The target was an Rrf2 family transcriptional regulator from Bacillota.

Target sequence: MEITRKTEYAVSALVELAIHPNEHISSKIIASRQEIPTNFLPQIMALLSAEGWVVGVRGPGGGVRLAVEPENITVYDVIELIEGPIAISKCLGTEISCQREGGCPMQPVWLEAQKEFTKVLQRTTIADLVRNTP

Starting nanobody (VHH), numbered sequentially along the chain: QVQLVESGGRLVQTGGSLRLSCAASGDTFIRYAMGWFRQAPGKEREFVAAIGRFRLKTYYADSVAGRFTISRDNAKNTVALQMNSLKPEDTAIYYCAAGLDPLFYGAYDYWGQGTQVTVSS

All structures and binding outcomes here are computer predictions rather than measurements.

The mutant F54L/D109W ranked lower than the starting nanobody, which remained the template. In CDR2, Phe54 had rested against the target's Glu51, Trp53 and Asp77, while Asp109 in CDR3 had formed a salt bridge with the target's Lys115. The mutant could not be placed reliably, so its contacts are unknown. Losing either the aromatic ring or the charge pair could have been costly.

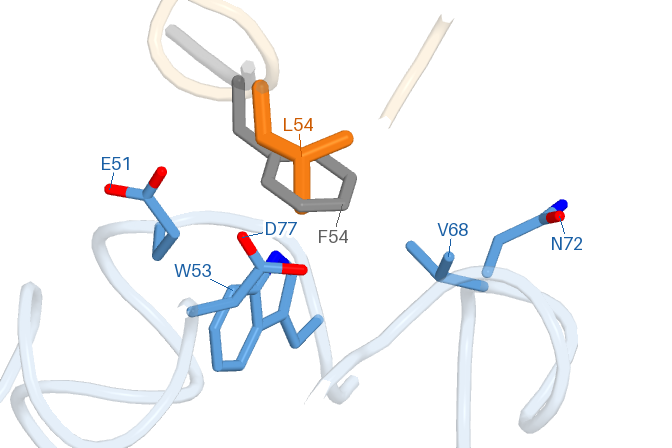
F54L beside target Glu51, Trp53 and Asp77, with the old side chain in gray, the new one in orange and the target's residues in blue. Here and below, any dashes link polar atoms that lie close in one sampled model; the text counts only contacts that most of the models share.

K57V, in CDR2, was predicted to bind more tightly and became the template. Valine lay against the target's Glu80 and Leu81, as lysine had, and the binder's Leu56 and Phe47 gained contacts with target Leu81 and Thr94, respectively. Lysine had made no salt bridge with Glu80, so a compact hydrophobic side chain may have supplied the useful packing without the cost of confining a long, charged one.

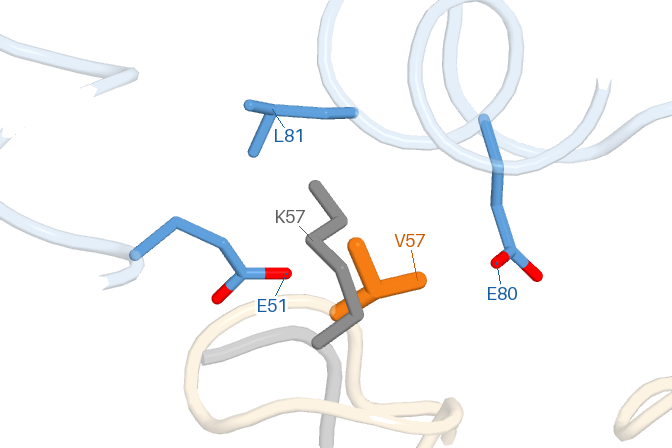
K57V with target Glu51, Glu80 and Leu81.

L56S/F104D was strongly disfavored by the calculation. In the template, Leu56 of CDR2 touched the target's Ala50, Glu51 and Leu81, and Phe104 of CDR3 sat among the target's Ala87, Leu92, Leu111 and Gln114. No dependable pose emerged for the mutant. Both mutations put small polar groups where hydrophobic side chains had met largely nonpolar surfaces, which probably weakened the packing, though their effects could not be separated.

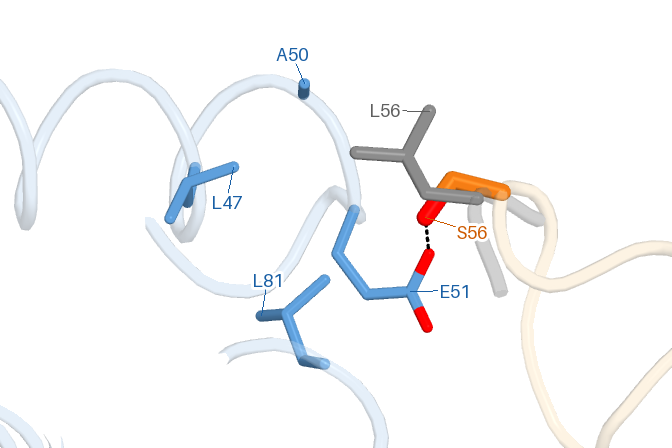
L56S near target Ala50, Glu51 and Leu81.

R55A/L56W ranked far lower than the template. Both of these CDR2 residues had leaned on the target's Glu51 and hydrogen-bonded to it through their backbones. Such bonds need no particular side chain, but they do need the loop in the right place. A bulky tryptophan or the loss of arginine might have disturbed that arrangement, although the mutant's position was too uncertain to tell.

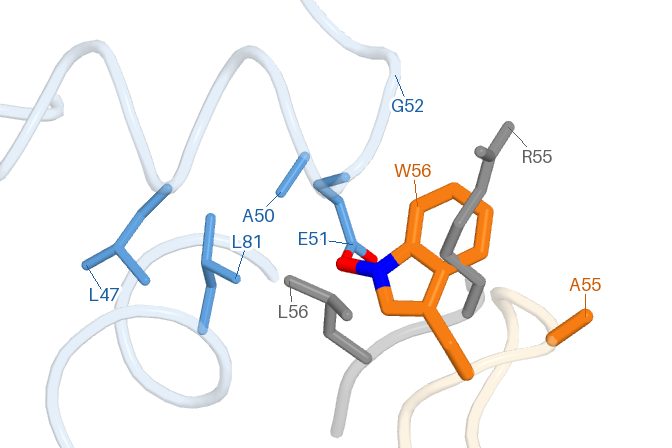
R55A and L56W alongside target Ala50, Glu51, Gly52 and Leu81.

F104Y left the ranking about the same and was not kept. The CDR3 tyrosine still met the target's Leu111 and Gln114 but no longer lay against Ala87 or Leu92. Elsewhere, binder Asp101 gained a hydrogen bond to target Gln114, while the backbone of binder Gly106 lost its bond to target Lys115. These gains and losses may have roughly cancelled.

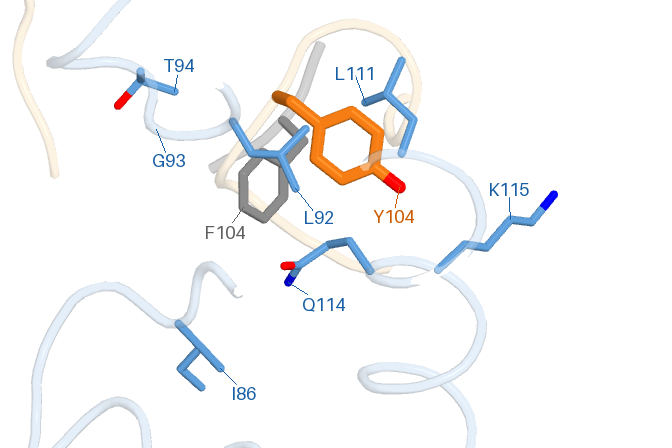
F104Y among target Leu92, Leu111, Gln114 and Lys115.

With D101S, predicted binding was essentially unchanged, and the template stayed. Asp101 in CDR3 had hydrogen-bonded to the target's Tyr76 and Thr118, and serine retained only the bond to Tyr76. The binder's Pro102 and Leu103 picked up contacts with target Glu80 and Ile86, respectively. A negative charge therefore seemed dispensable at this position.

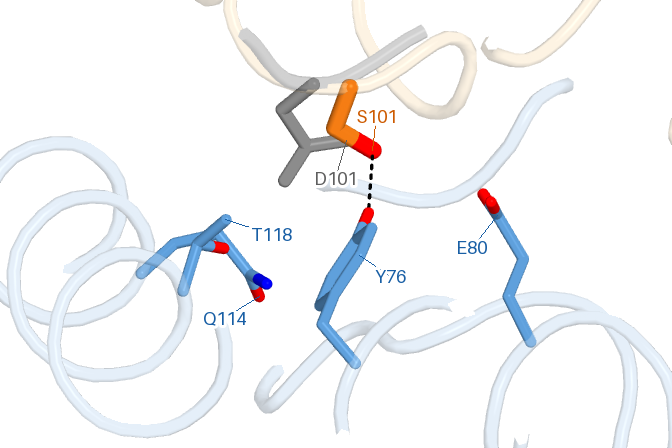
D101S with target Tyr76, Glu80 and Thr118.

The calculation neither favored nor disfavored G106I, which was set aside. The backbone hydrogen bond from Gly106 in CDR3 to the target's Lys115 disappeared, and isoleucine only grazed the target's Leu111. There appeared to be room for a side chain here, but this one found little to hold on to.

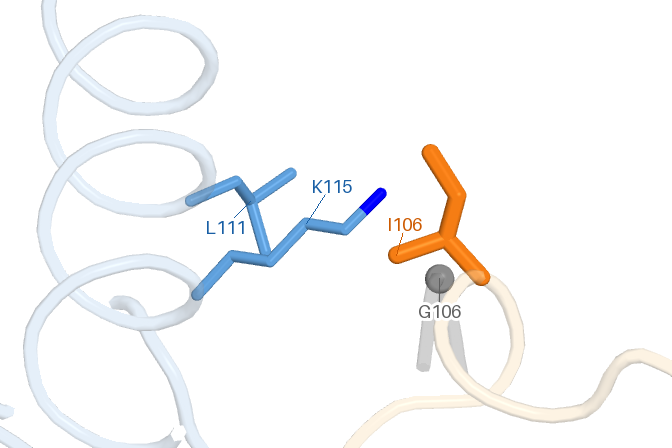
G106I next to target Leu111 and Lys115.

L103V/G106R ranked about level with the template and did not replace it. Leu103 had rested on the target's Pro85, whereas the shorter valine merely brushed Leu92 and Gly93. Arg106 lay against target Leu111 in place of glycine's bond to Lys115, and binder Asp101 lost its hydrogen bond to target Thr118. The new packing may have offset these losses, or none of these contacts mattered much.

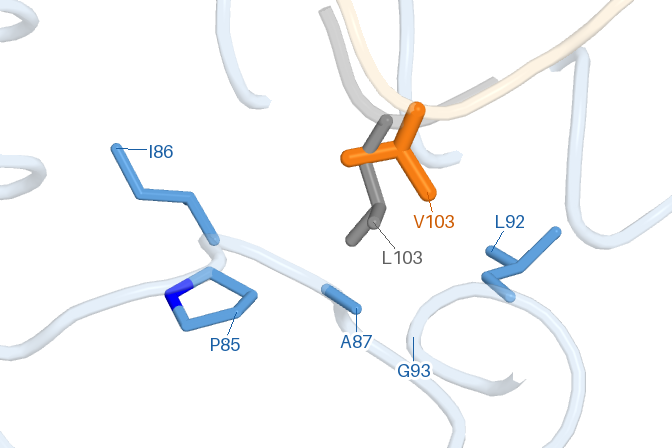
L103V beside target Pro85, Leu92 and Gly93.

R53Y/L100H was predicted to bind much more weakly. Arg53 in CDR2 had made a salt bridge with the target's Asp77 and a hydrogen bond to the backbone of Asn72, while Leu100 in CDR3 had bonded through its own backbone to target Gln122. The mutant gave no trustworthy structure. Tyrosine cannot replace arginine's positive charge, which is a plausible cause, but the histidine could also have contributed.

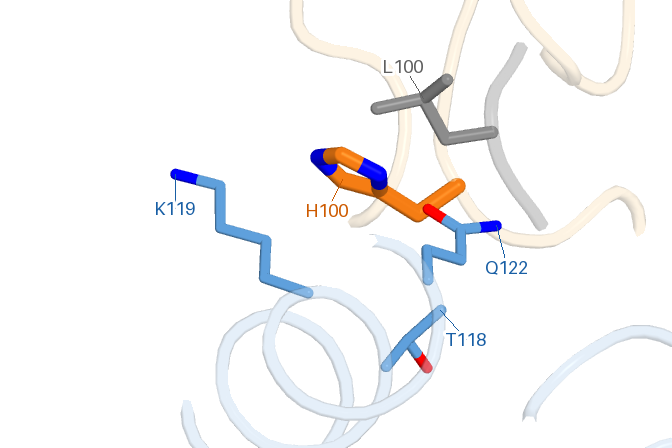
L100H near target Thr118, Lys119 and Gln122.

R53K/D101W was expected to hurt binding and was dropped. Lys53 reproduced arginine's salt bridge with target Asp77 and its bond to the Asn72 backbone. Trp101 lay against the target's Tyr76, Lys115 and Gln122 but lacked aspartate's hydrogen bonds to Tyr76 and Thr118, and binder Leu100 lost its bond to Gln122. The contacts suggested crowding by tryptophan, although a cost from lysine could not be excluded.

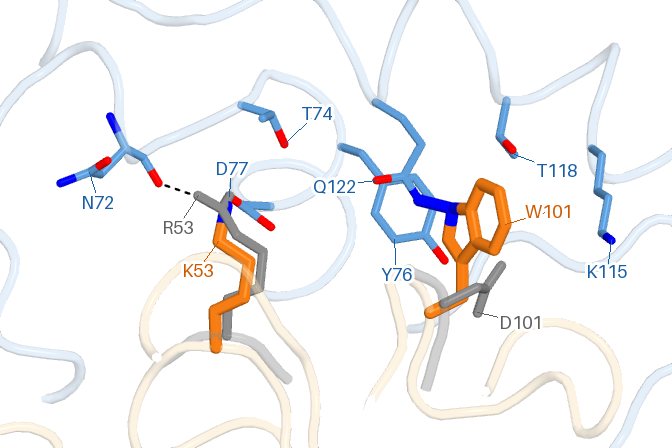
R53K and D101W with target Asn72, Tyr76, Asp77, Thr118 and Gln122.

D101V/P102L made no appreciable difference to the ranking and was not carried forward. Val101 touched target Thr118 without aspartate's hydrogen bonds, and Leu102 found no consistent partner where proline had skimmed target Tyr76 and Glu80. The binder shifted, bringing its Phe104 onto target Gly93 and Thr94 and its Tyr105 onto Leu92. This may have compensated for several losses, including the hydrogen bond from binder Tyr59 to target Glu80.

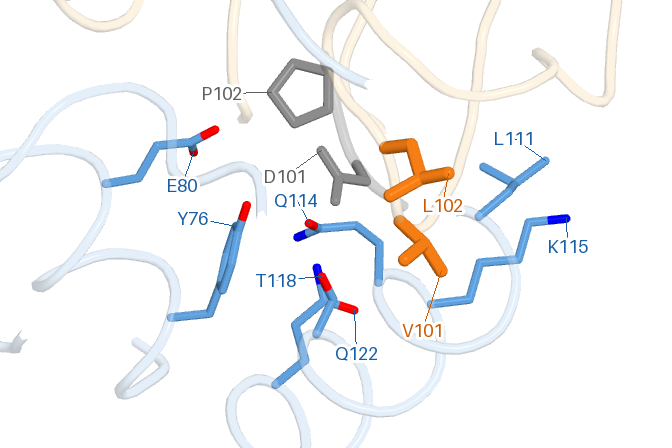
D101V and P102L alongside target Tyr76, Glu80 and Thr118.

R55Q/L56R ranked lower than the template. Both backbone hydrogen bonds to the target's Glu51 survived, and Gln55 added a bond to the backbone of target Ala50. Arg56 still touched Ala50 and Glu51 but lacked leucine's contact with target Leu81. A charged side chain may have suited that hydrophobic spot poorly, though the loss of Arg55 beside an acidic residue might also have counted.

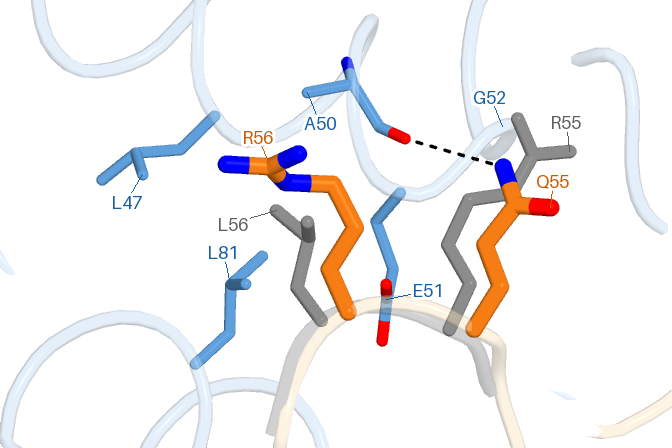
R55Q and L56R beside target Ala50, Glu51 and Leu81.

L103F/G106H was favored by the calculation, and both mutations joined K57V in the template. Phe103 kept leucine's contact with the target's Pro85, extended to Gly93 and formed backbone hydrogen bonding with Thr94. His106 rested on target Leu111, giving up glycine's bond to Lys115, and binder Tyr105 settled against Thr94. A closer fit of CDR3 along this target loop may have outweighed the drawbacks: the binder's Tyr59 and Asp101 lost hydrogen bonds to Glu80 and Thr118, respectively, its Val57 left Leu81, and Asp101 came near the like charge of Glu80. Neither mutation was tested alone.

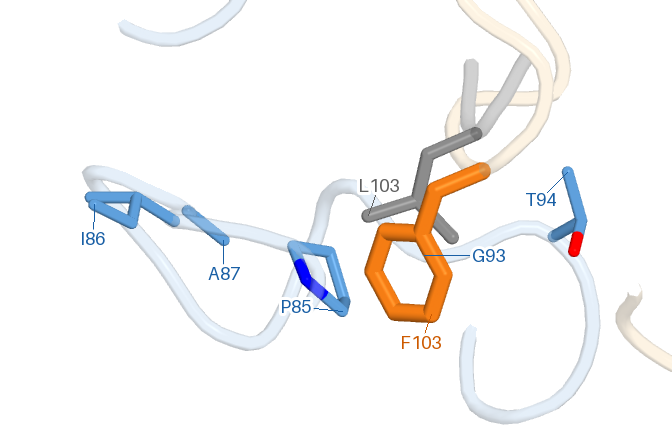
L103F with target Pro85, Gly93 and Thr94.

V57Y/F103N ranked far below the new template. The binder adopted a different pose, in which Tyr57 left valine's contact with target Glu80, lay along Leu81 and Glu83 to Pro85, and hydrogen-bonded to the backbone of Leu81 and Ile82. Asn103 exchanged phenylalanine's contacts for packing against target Ala87 and backbone bonds with Cys91 and Leu92. The new hydrogen bonds apparently did not make up for losing the earlier arrangement.

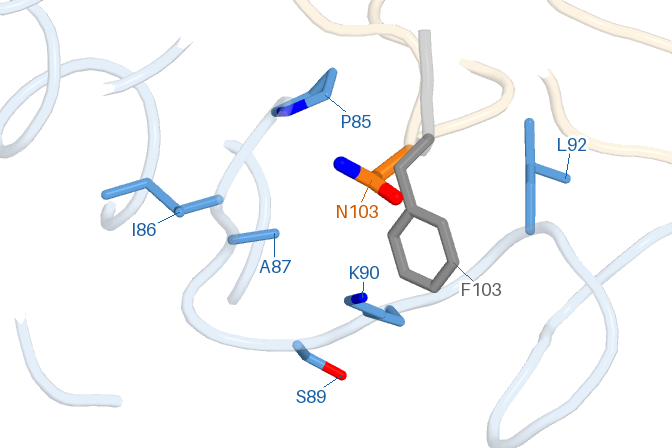
F103N near target Pro85, Ala87 and Leu92, with the old binder laid onto the new pose.

L100V/Y105F was predicted to bind about as tightly as the template, which was retained. Val100 preserved the backbone hydrogen bond to the target's Gln122, and Phe105 lay against target Thr94 just as tyrosine had. Neither contact seemed to depend on what was removed, namely leucine's extra length and tyrosine's hydroxyl group.

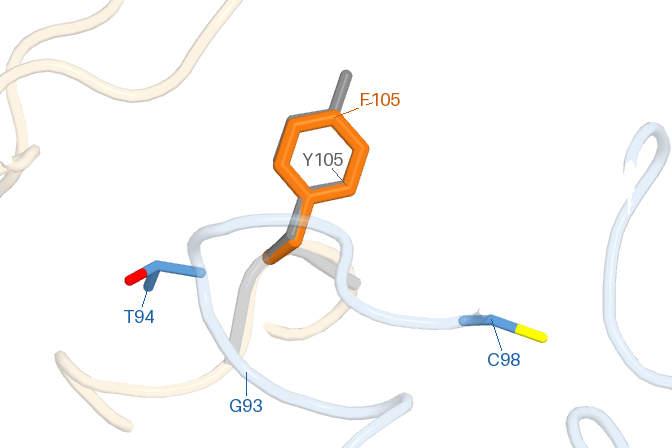
Y105F beside target Gly93, Thr94 and Cys98.

F54H was expected to hurt binding severely. Phe54 had nestled against the target's Glu51 and Trp53, and with histidine there the binder could not be positioned with any certainty. Histidine is also aromatic, but it is smaller and more polar. This single mutation suggested that the site called for a large hydrophobic ring, in keeping with the earlier result for F54L/D109W.

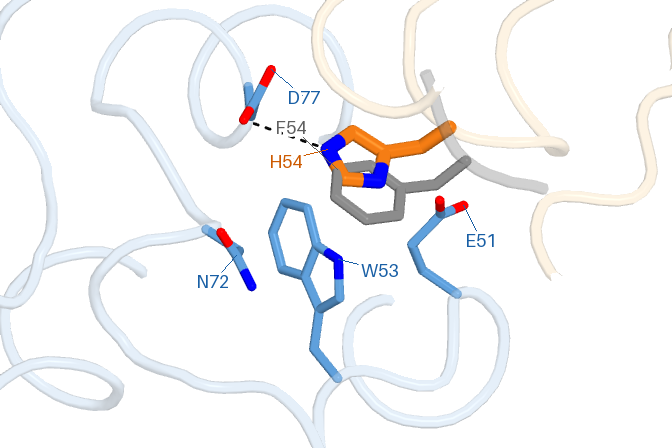
F54H among target Glu51, Trp53, Asn72 and Asp77.

The calculation strongly disfavored R53Y/L100V. No reliable complex was available to show what became of Arg53's links to target Asp77 and Asn72, or of Leu100's backbone bond to target Gln122. Because L100V had been tolerated alongside Y105F, and both mutants carrying R53Y fell sharply, losing the arginine was the likelier cause.

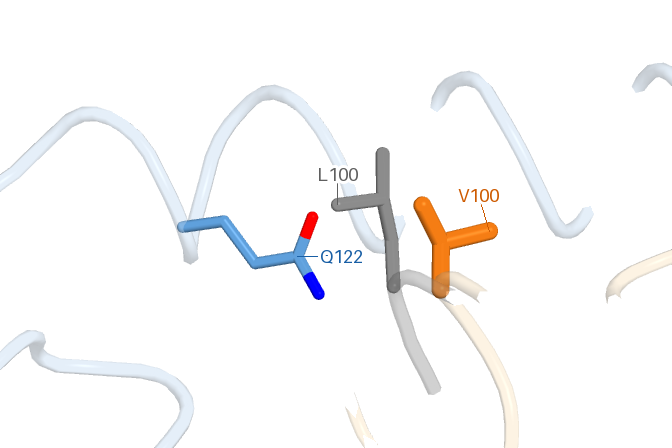
L100V next to target Gln122, with the mutant laid onto the template's pose.

A33Y/F54W was predicted to bind more tightly and became the template. Trp54 kept phenylalanine's contacts with the target's Glu51 and Trp53, reached Val68, Asn72 and Asp77, and hydrogen-bonded to Asp77. Tyr33 in CDR1 only lightly touched target Tyr76, Asp77, Glu80 and Gln122, where alanine had made no lasting contact. The pose shifted: binder Arg53 gained a hydrogen bond to target Thr74, Pro102 replaced Asp101 against target Tyr76, and Phe47 left target Thr94. Tryptophan's broad ring and hydrogen-bond donor offered a plausible explanation, but its share could not be separated from that of Tyr33.

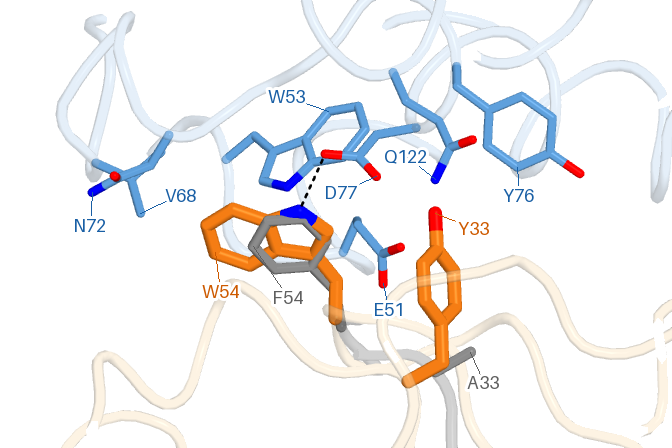
A33Y and F54W with target Glu51, Trp53, Val68, Tyr76 and Asp77.

The best design overall was A33Y/F54W/K57V/L103F/G106H. It ranked far higher than the starting nanobody, and its interface was predicted with moderate confidence.

Final sequence: QVQLVESGGRLVQTGGSLRLSCAASGDTFIRYYMGWFRQAPGKEREFVAAIGRWRLVTYYADSVAGRFTISRDNAKNTVALQMNSLKPEDTAIYYCAAGLDPFFYHAYDYWGQGTQVTVSS

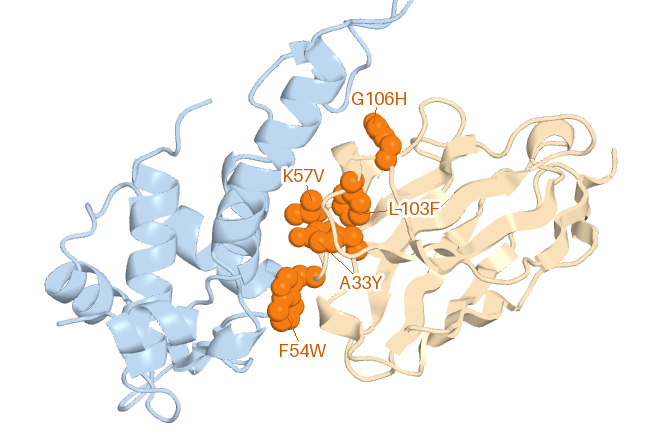
The whole final complex, with the target in pale blue, the binder in pale orange and the side chains that differ from the start as orange spheres.

Against this target, the predictions favored a binder anchored through CDR2. That meant a positive side chain at position 53, arginine in the best design, to pair with target Asp77, and a large aromatic one at 54 to cover target Glu51 and Trp53. The backbones of binder residues 55 and 56 held Glu51, with leucine at 56 reaching target Leu81, and a compact valine was preferred to lysine at 57.

In CDR3, the favored design used the backbone of Leu100 to bond to target Gln122, and Pro102 to meet Tyr76. Its Phe104 lay against target Pro85 and Leu92, and its Tyr105 against Gln114 and Lys115, with a hydrogen bond to Thr118. Phe103 and His106 were favored as a pair, although neither was among the main contacts in the final pose. This loop was the more tolerant, accepting several substitutions at 100 to 106 with little predicted effect.

The calculations argued most directly against histidine at binder position 54, and repeatedly against mutants with tyrosine at 53 or without leucine at 56. Aspartate at 104, tryptophan at 101 and the pairs F54L/D109W and V57Y/F103N also looked best avoided, bearing in mind that every one of these warnings except F54H came from double mutants.